Mutating a minibinder against a Bacillaceae core-binding domain protein

The target is a core-binding (CB) domain-containing protein from Bacillaceae.

Target sequence: MCNEMQIVNFEKHLVKNGYSNLVIGQYIRKAKEFLKYKDTYSVQWTDYEELKQVISKYLKNTPLSAQKSTIQAALHAYYSQVLFYV

Starting binder sequence: QSYEDRFVEKVAKALKEGDEKKAKMYIQFFVFEQSHKIFQLSGSSSEEAEKIKAKIFNELLKRISEKLKKEYGVSSELLELFKKLFKEAEEA

In silico complex, binder last:
Amino acid sequence: MCNEMQIVNFEKHLVKNGYSNLVIGQYIRKAKEFLKYKDTYSVQWTDYEELKQVISKYLKNTPLSAQKSTIQAALHAYYSQVLFYV
Amino acid sequence: QSYEDRFVEKVAKALKEGDEKKAKMYIQFFVFEQSHKIFQLSGSSSEEAEKIKAKIFNELLKRISEKLKKEYGVSSELLELFKKLFKEAEEA
């Protein structure tokens, strides 16, 4: 419901699926940053093409290219959890 | 219910409803997460990571296809569509 509840669910997903504590921390931080950015867009989580475009635009605005692969992995894991979690 | 079983349920529903776009979306997100996880857990060797990924995805494809067929009654035609979309996501 709120972003904080969604982050708690995301953390549970990462723990259950065997991610290391280091990776969990990185993914949580990246997901939080994206959710703040996404506030400026009305993106439906079930429209993959629109979501891809928003993620792509977000990655272009990221100044450090070394972080882009981590951000992409974190967002895919986050939205996989959103799409499949009850 | 496991994460994999929720994926199978969502994909089976989308396939039976004829919603190929939604099925493709579910498959892409599932496969992309599994791929990133494999690379995160395998360390720095990209060649070895690719071999492990291919083996894991072959096993996932077989297991999930059986669940779709036996537990959700997905037709042979829809199973072939599923396998095609799964392999396309793997290669992307």
């Amino acid at each position: 419901m709120c972003n904080e509840m969604q982050i708690v669910n995301f953390e549970k997903h990462l723990v259950k699926n065997g991610y290391s504590n280091l990776v969990i921390g990185q993914y949580i931080r990246k997901a939080k940053e994206f959710l703040k950015y996404k506030d400026t867009y009305s993106v439906q989580w079930t429209d993959y093409e629109e979501l891809k475009q928003v993620i792509s635009k977000y990655l272009k605005n990221t100044p450090l290219s070394a972080q882009k692969s981590t951000i992409q992995a974190a967002l895919h894991a986050y939205y996989s959890q959103v799409l499949f979690y009850v | 219910q496991s994460y994999e079983d929720r994926f199978v349920e969502k994909v089976a529903k989308a396939l039976k409803e004829g919603d190929e776009k939604k099925a493709k979306m579910y498959i892409q997100f599932f496969v992309f997460e599994q791929s990133h996880k494999i690379f995160q857990l395998s360390g720095s060797s990209s060649e070895e990571a690719e071999k492990i990924k291919a083996k894991i995805f072959n096993e996932l494809l077989k297991r999930i296809s059986e669940k779709l067929k036996k537990e959700y009654g997905v037709s042979s035609e829809l199973l072939e569509l599923f396998k095609k979309l799964f392999k396309e996501a793997e290669e992307a």

All structures and changes in binding described here are predicted, not measured.

The first variant, F7Y+F30M, scores below the starting design, which remains the current lead. Binder residues F7, on helix 1, and F30, on helix 2, both rest against target F84. With a hydroxyl added to one ring and the other swapped for a flexible chain, the binder can no longer be placed with confidence. Either mutation could be responsible.

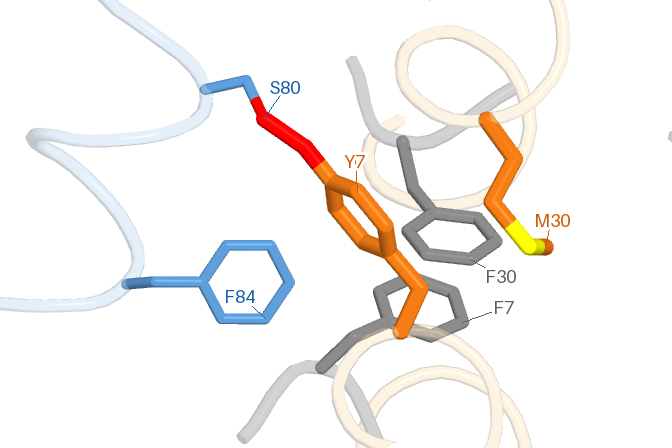
F7Y+F30M near target S80 and F84, with old side chains in gray, new ones in orange and target residues in blue. Throughout, dashed lines are the polar contacts of just the one model drawn; some don't hold up in repeat predictions, and the text doesn't count them.

F32L, on helix 2, scores level with the current lead and is not kept. Leucine lies against target H76 as phenylalanine did, and binder H36 now reaches that histidine too. An aromatic ring seems unnecessary here.

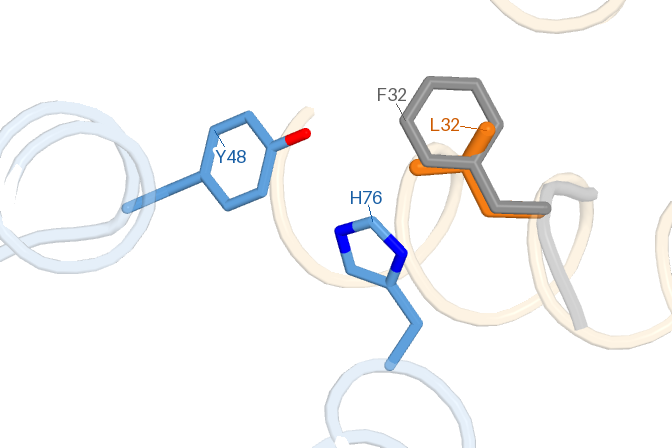
F32L with target Y48 and H76.

F7T scores below the current lead. The ring that met target F84 gives way to a short, polar, branched side chain, and the binding mode becomes uncertain. This time the mutation stands alone, suggesting that phenylalanine helps either to cover F84 or to hold helix 1 in place.

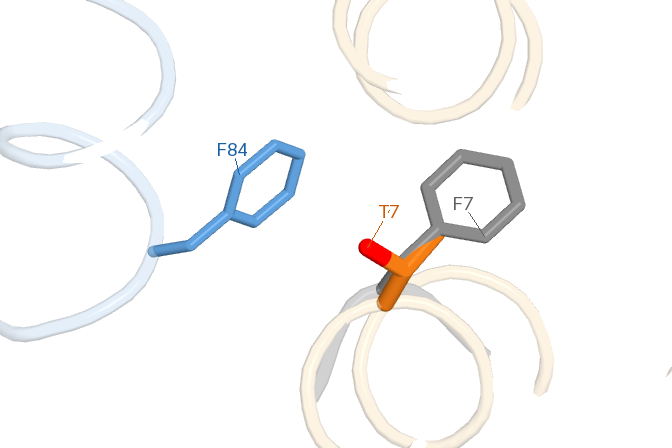
F7T beside target F84.

E33Q also scores below the current lead. The binder's glutamate, on helix 2, hydrogen bonds to target H13 and Y19 and lies against A77. Glutamine is nearly the same shape, yet yields no reliable model of the complex. The site probably needs the negative charge, or a side chain whose tip is wholly a hydrogen-bond acceptor.

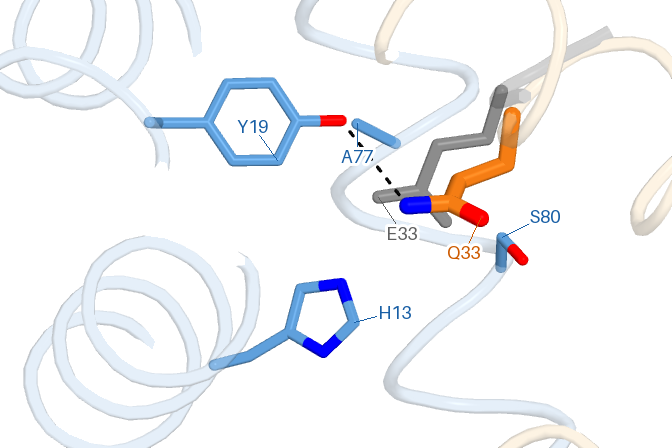
E33Q among target H13, Y19, A77 and S80.

With K21P, the variant scores about the same as the current lead and is set aside. The lysine only grazes target D47, and proline makes no lasting contact. Proline is usually tolerated near the start of a helix, which may explain why helix 2 accepts it.

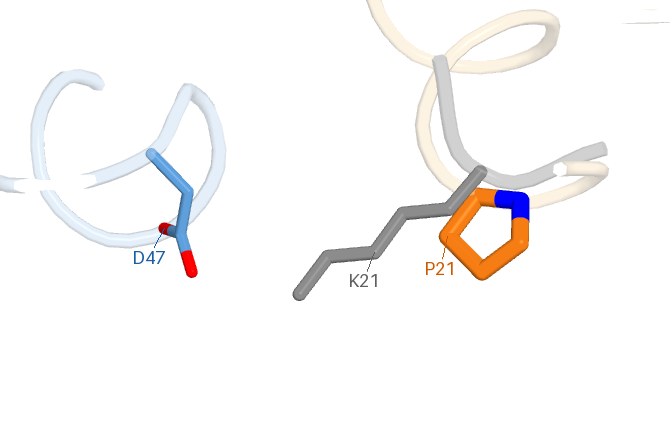
K21P near target D47.

R6M+F30I scores below the current lead. Binder R6, on helix 1, lies along target F84 and Y85, while F30 also meets F84. Both replacements are hydrophobic, but the prediction cannot settle on a docked position. Greasiness alone appears insufficient around F84, though the two mutations cannot be judged separately.

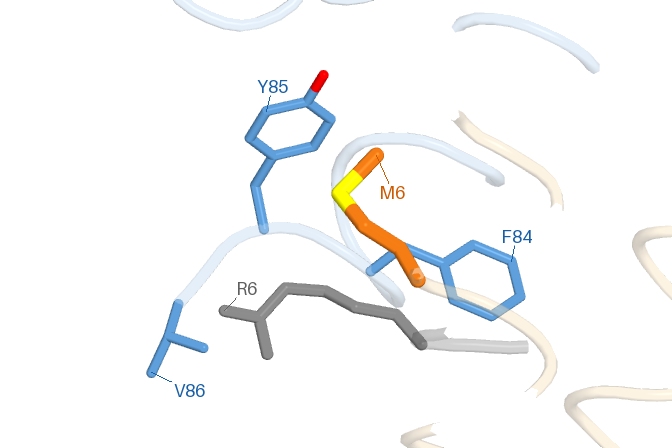
R6M with target F84, Y85 and V86.

F32Q+H36D scores above the current lead and takes its place. The new side chains keep the old partners, Q32 against target H76 and D36 against target A73. Elsewhere, binder Y3 gains target N17 and leaves S80, and binder M25 leaves target Y48. Polar groups may suit the surroundings of H76, but the contacts do not clearly explain the gain.

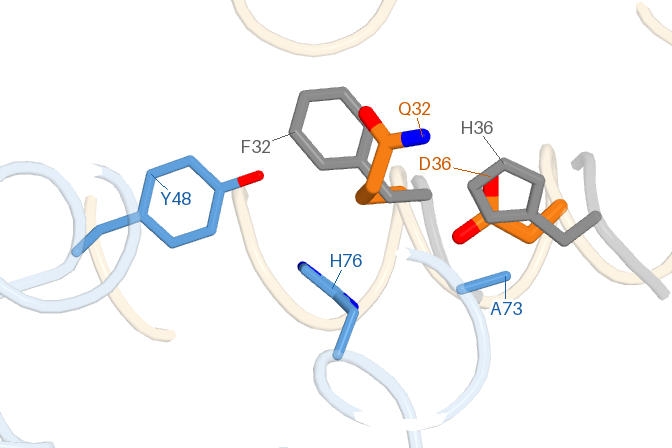
F32Q+H36D with target Y48, A73 and H76.

Y3F scores far above the current lead and is carried forward. Near the start of helix 1, the tyrosine sits against target H13, N17, F84 and Y85, with a backbone-mediated hydrogen bond to Y85. Phenylalanine keeps H13, N17 and F84, and binder Q34 gains a hydrogen bond to N17. Removing the hydroxyl plausibly spares the cost of burying it and lets the ring settle.

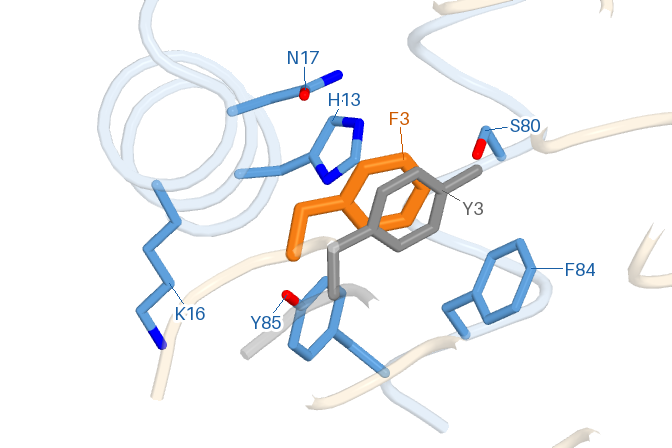
Y3F among target H13, K16, N17, S80, F84 and Y85.

E33K scores far below the current lead, in which the glutamate hydrogen bonds to target H13, N17, Y19 and S80. Lysine reverses the charge and cannot accept hydrogen bonds, and no convincing docked structure emerges. Together with E33Q, this argues that the polar cluster is suited to a carboxylate.

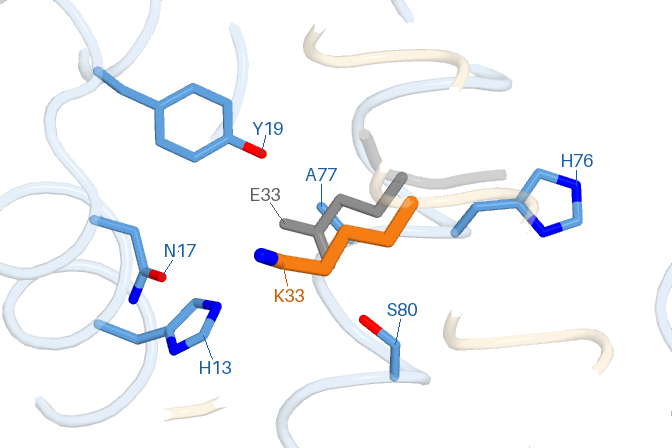
E33K among target H13, N17, Y19, H76, A77 and S80.

For K37F, too, the variant scores far below the current lead. The lysine, on helix 2, lies along target Y19 and hydrogen bonds to N17, including its backbone. Phenylalanine touches target G18 and Y19 but offers no donor, and binder F3 and E33 also lose contacts with N17. This loop edge seems to need the amine as well as the carbon chain.

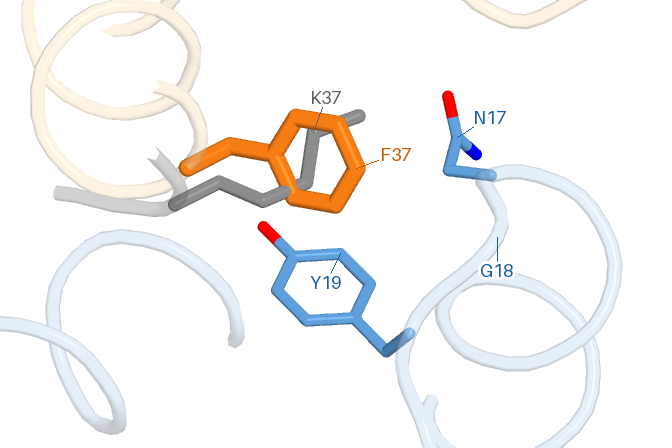
K37F beside target N17, G18 and Y19.

Q34M scores below the current lead. The glutamine on helix 2 hydrogen bonds to target N17, whereas methionine merely brushes it. Binder F29 picks up target F84, but that apparently does not replace the pairing of two amides.

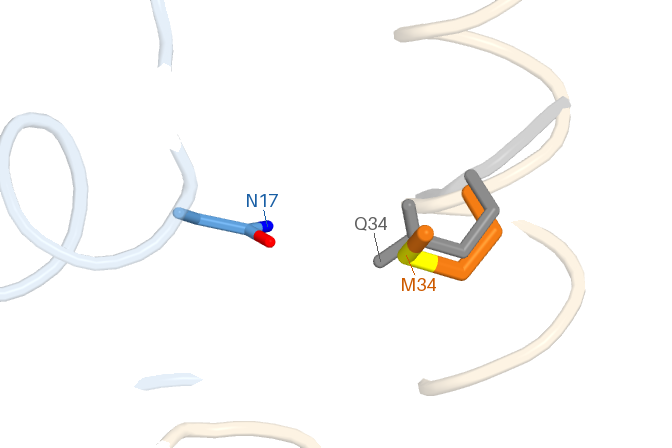
Q34M beside target N17.

Y26T+Q28D, both on helix 2, scores far below the current lead. Threonine still reaches target F84 but gives up the tyrosine's contact with L83, while aspartate stays against target Y48, as glutamine did. Binder F29 also loses target H76, and Q34 loses its bond to N17, despite new contacts elsewhere. Thinner cover of the hydrophobic patch is a likely cost, though the added charge may contribute.

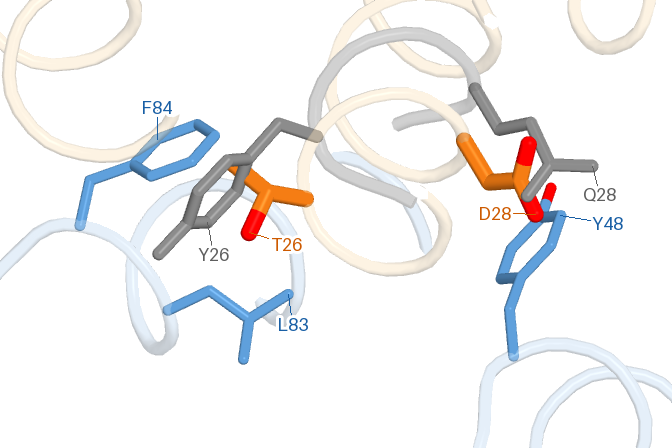
Y26T+Q28D with target Y48, L83 and F84.

F3L+Q34L likewise scores far below the current lead. L3 touches target F84 and Y85 but no longer H13 or N17, and L34 drops the glutamine's hydrogen bond to N17 and has no consistent partner. Both mutations withdraw from the same target helix. Since Q34M was costly alone, the whole drop cannot be assigned to position 3.

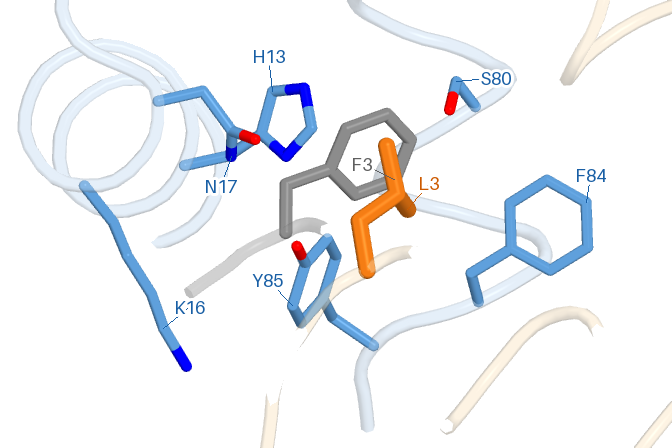
F3L among target H13, K16, N17, S80, F84 and Y85.

F29L+L41E scores far above the current lead and replaces it. L29 keeps the phenylalanine's contacts with target Y48, L51, H76, S80 and L83, releasing W45 and Y79, and binder M25 takes up W45. Further along helix 2, L41 had no stable partner, whereas E41 rests on target S20 and V23 and hydrogen bonds to both the side chain and backbone of S20. Binder D36 and Q40 gain hydrogen bonds to target H76 and T70, respectively. S20 lies just before a target helix, where free backbone NH groups welcome a carboxylate. That is an attractive explanation, but this variant does not separate the two mutations.

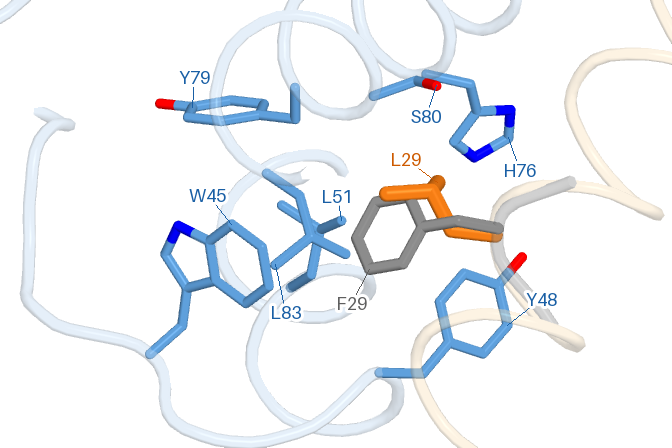
F29L among target W45, Y48, L51, H76, Y79, S80 and L83.

K37H+Q40E scores below the current lead. E40 preserves the glutamine's contacts with target V23, Y27, T70 and A73, including the hydrogen bond to T70. H37 stays against target Y19 but loses the lysine's bond to the N17 backbone, and binder E33 loses its bond to N17. The echo of K37F points toward position 37, although the new charge at 40 could also matter.

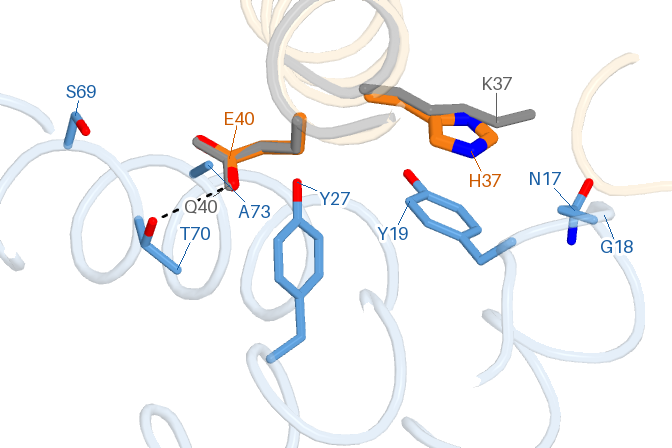
K37H+Q40E with target N17, G18, Y19, Y27, S69, T70 and A73.

L29V scores on a par with the current lead and is not adopted. Valine keeps target S80 and L83 and trades Y48, L51 and H76 for Y79 and F84. This broad patch seems able to accommodate hydrophobic side chains of different shapes.

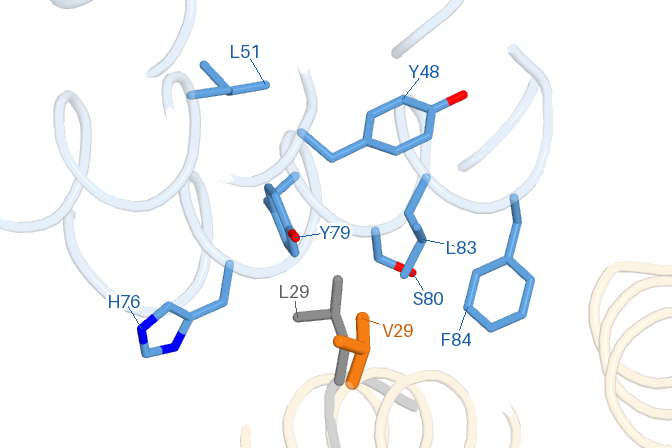
L29V among target Y48, L51, H76, Y79, S80, L83 and F84.

E41R scores far below the current lead. Arginine abandons target S20 and V23 and hydrogen bonds to the backbone of G18 instead, while binder Q40 trades its bond to target T70 for one to Y27. A positive donor is a poor match for the start of a helix, so this supports a real role for the glutamate.

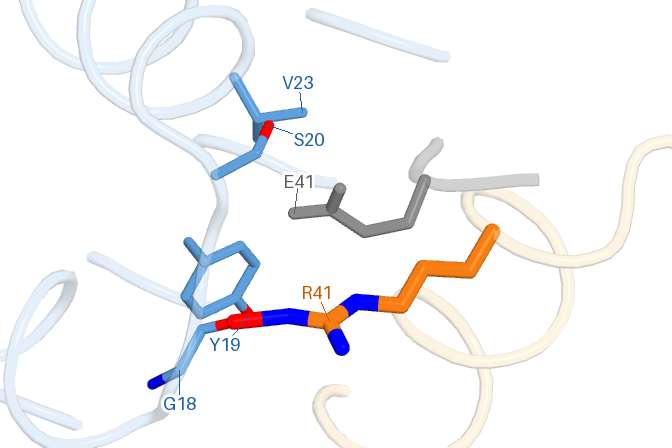
E41R with target G18, Y19, S20 and V23.

Q34N+E41P scores far below the current lead as well. Asparagine keeps the amide but seems too short to reach target N17, and proline loses the glutamate's hold on target S20 and V23. Proline may also distort helix 2, since binder D36 and Q40 lose their bonds to target H76 and T70. Each mutation could contribute.

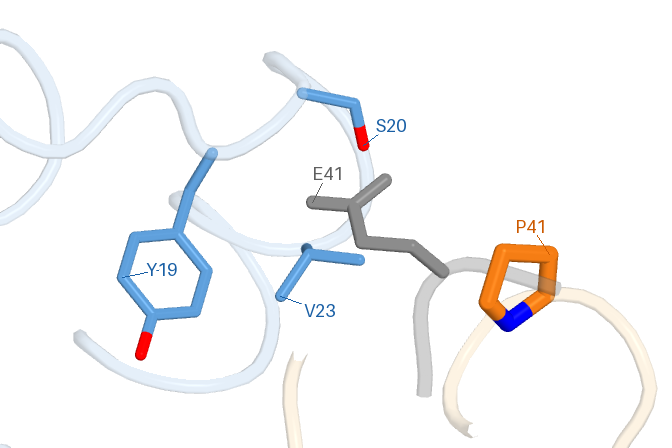
E41P with target Y19, S20 and V23.

D36G scores much the same as the current lead, which stands. The aspartate touches target A73 and hydrogen bonds to H76, while glycine only skims A73 and Y27. Binder L29 and Q32 also lose contacts with target Y48. The contacts do not explain why so little changes, but the aspartate appears dispensable in this background.

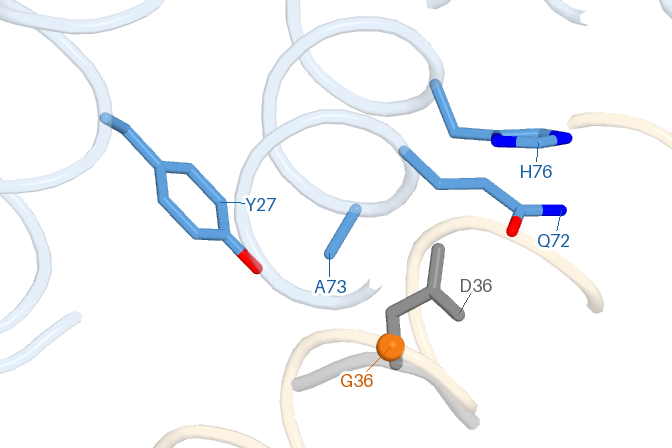
D36G with target Y27, Q72, A73 and H76.

The best design carries Y3F+F29L+F32Q+H36D+L41E. It scores far above the starting design, and its interface is predicted with confidence.

Final binder sequence: QSFEDRFVEKVAKALKEGDEKKAKMYIQLFVQEQSDKIFQESGSSSEEAEKIKAKIFNELLKRISEKLKKEYGVSSELLELFKKLFKEAEEA

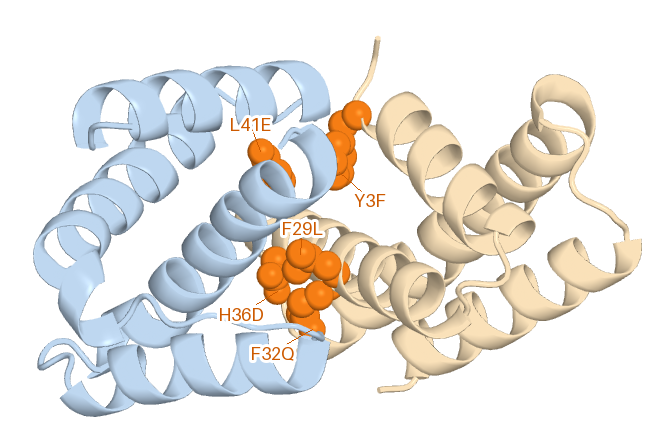
The whole final complex, with the target in pale blue, the binder in pale orange and side chains that differ from the start as orange spheres.

The predictions favor a binder that covers the target's hydrophobic patch and matches the polar groups beside it. Around target L83, F84 and Y85, they favor phenylalanine at binder positions 3 and 7. R6, Y26 and F30 are worth keeping, though they were changed only in paired mutations. Position 29 takes a hydrophobic side chain, with leucine and valine comparable.

On the polar side, predicted binding is best with glutamate at binder position 33 for the cluster around target H13 and Y19, glutamine at 34 and lysine at 37 for target N17, and glutamate at 41 for target S20. Binder Q40 adds a hydrogen bond to target T70, while positions 21, 32 and 36 look more forgiving. The changes to avoid are neutralizing E33, reversing the charge at 33 or 41, putting threonine at 7, and replacing the hydrogen-bonding side chains at 34 and 37 with hydrophobic ones.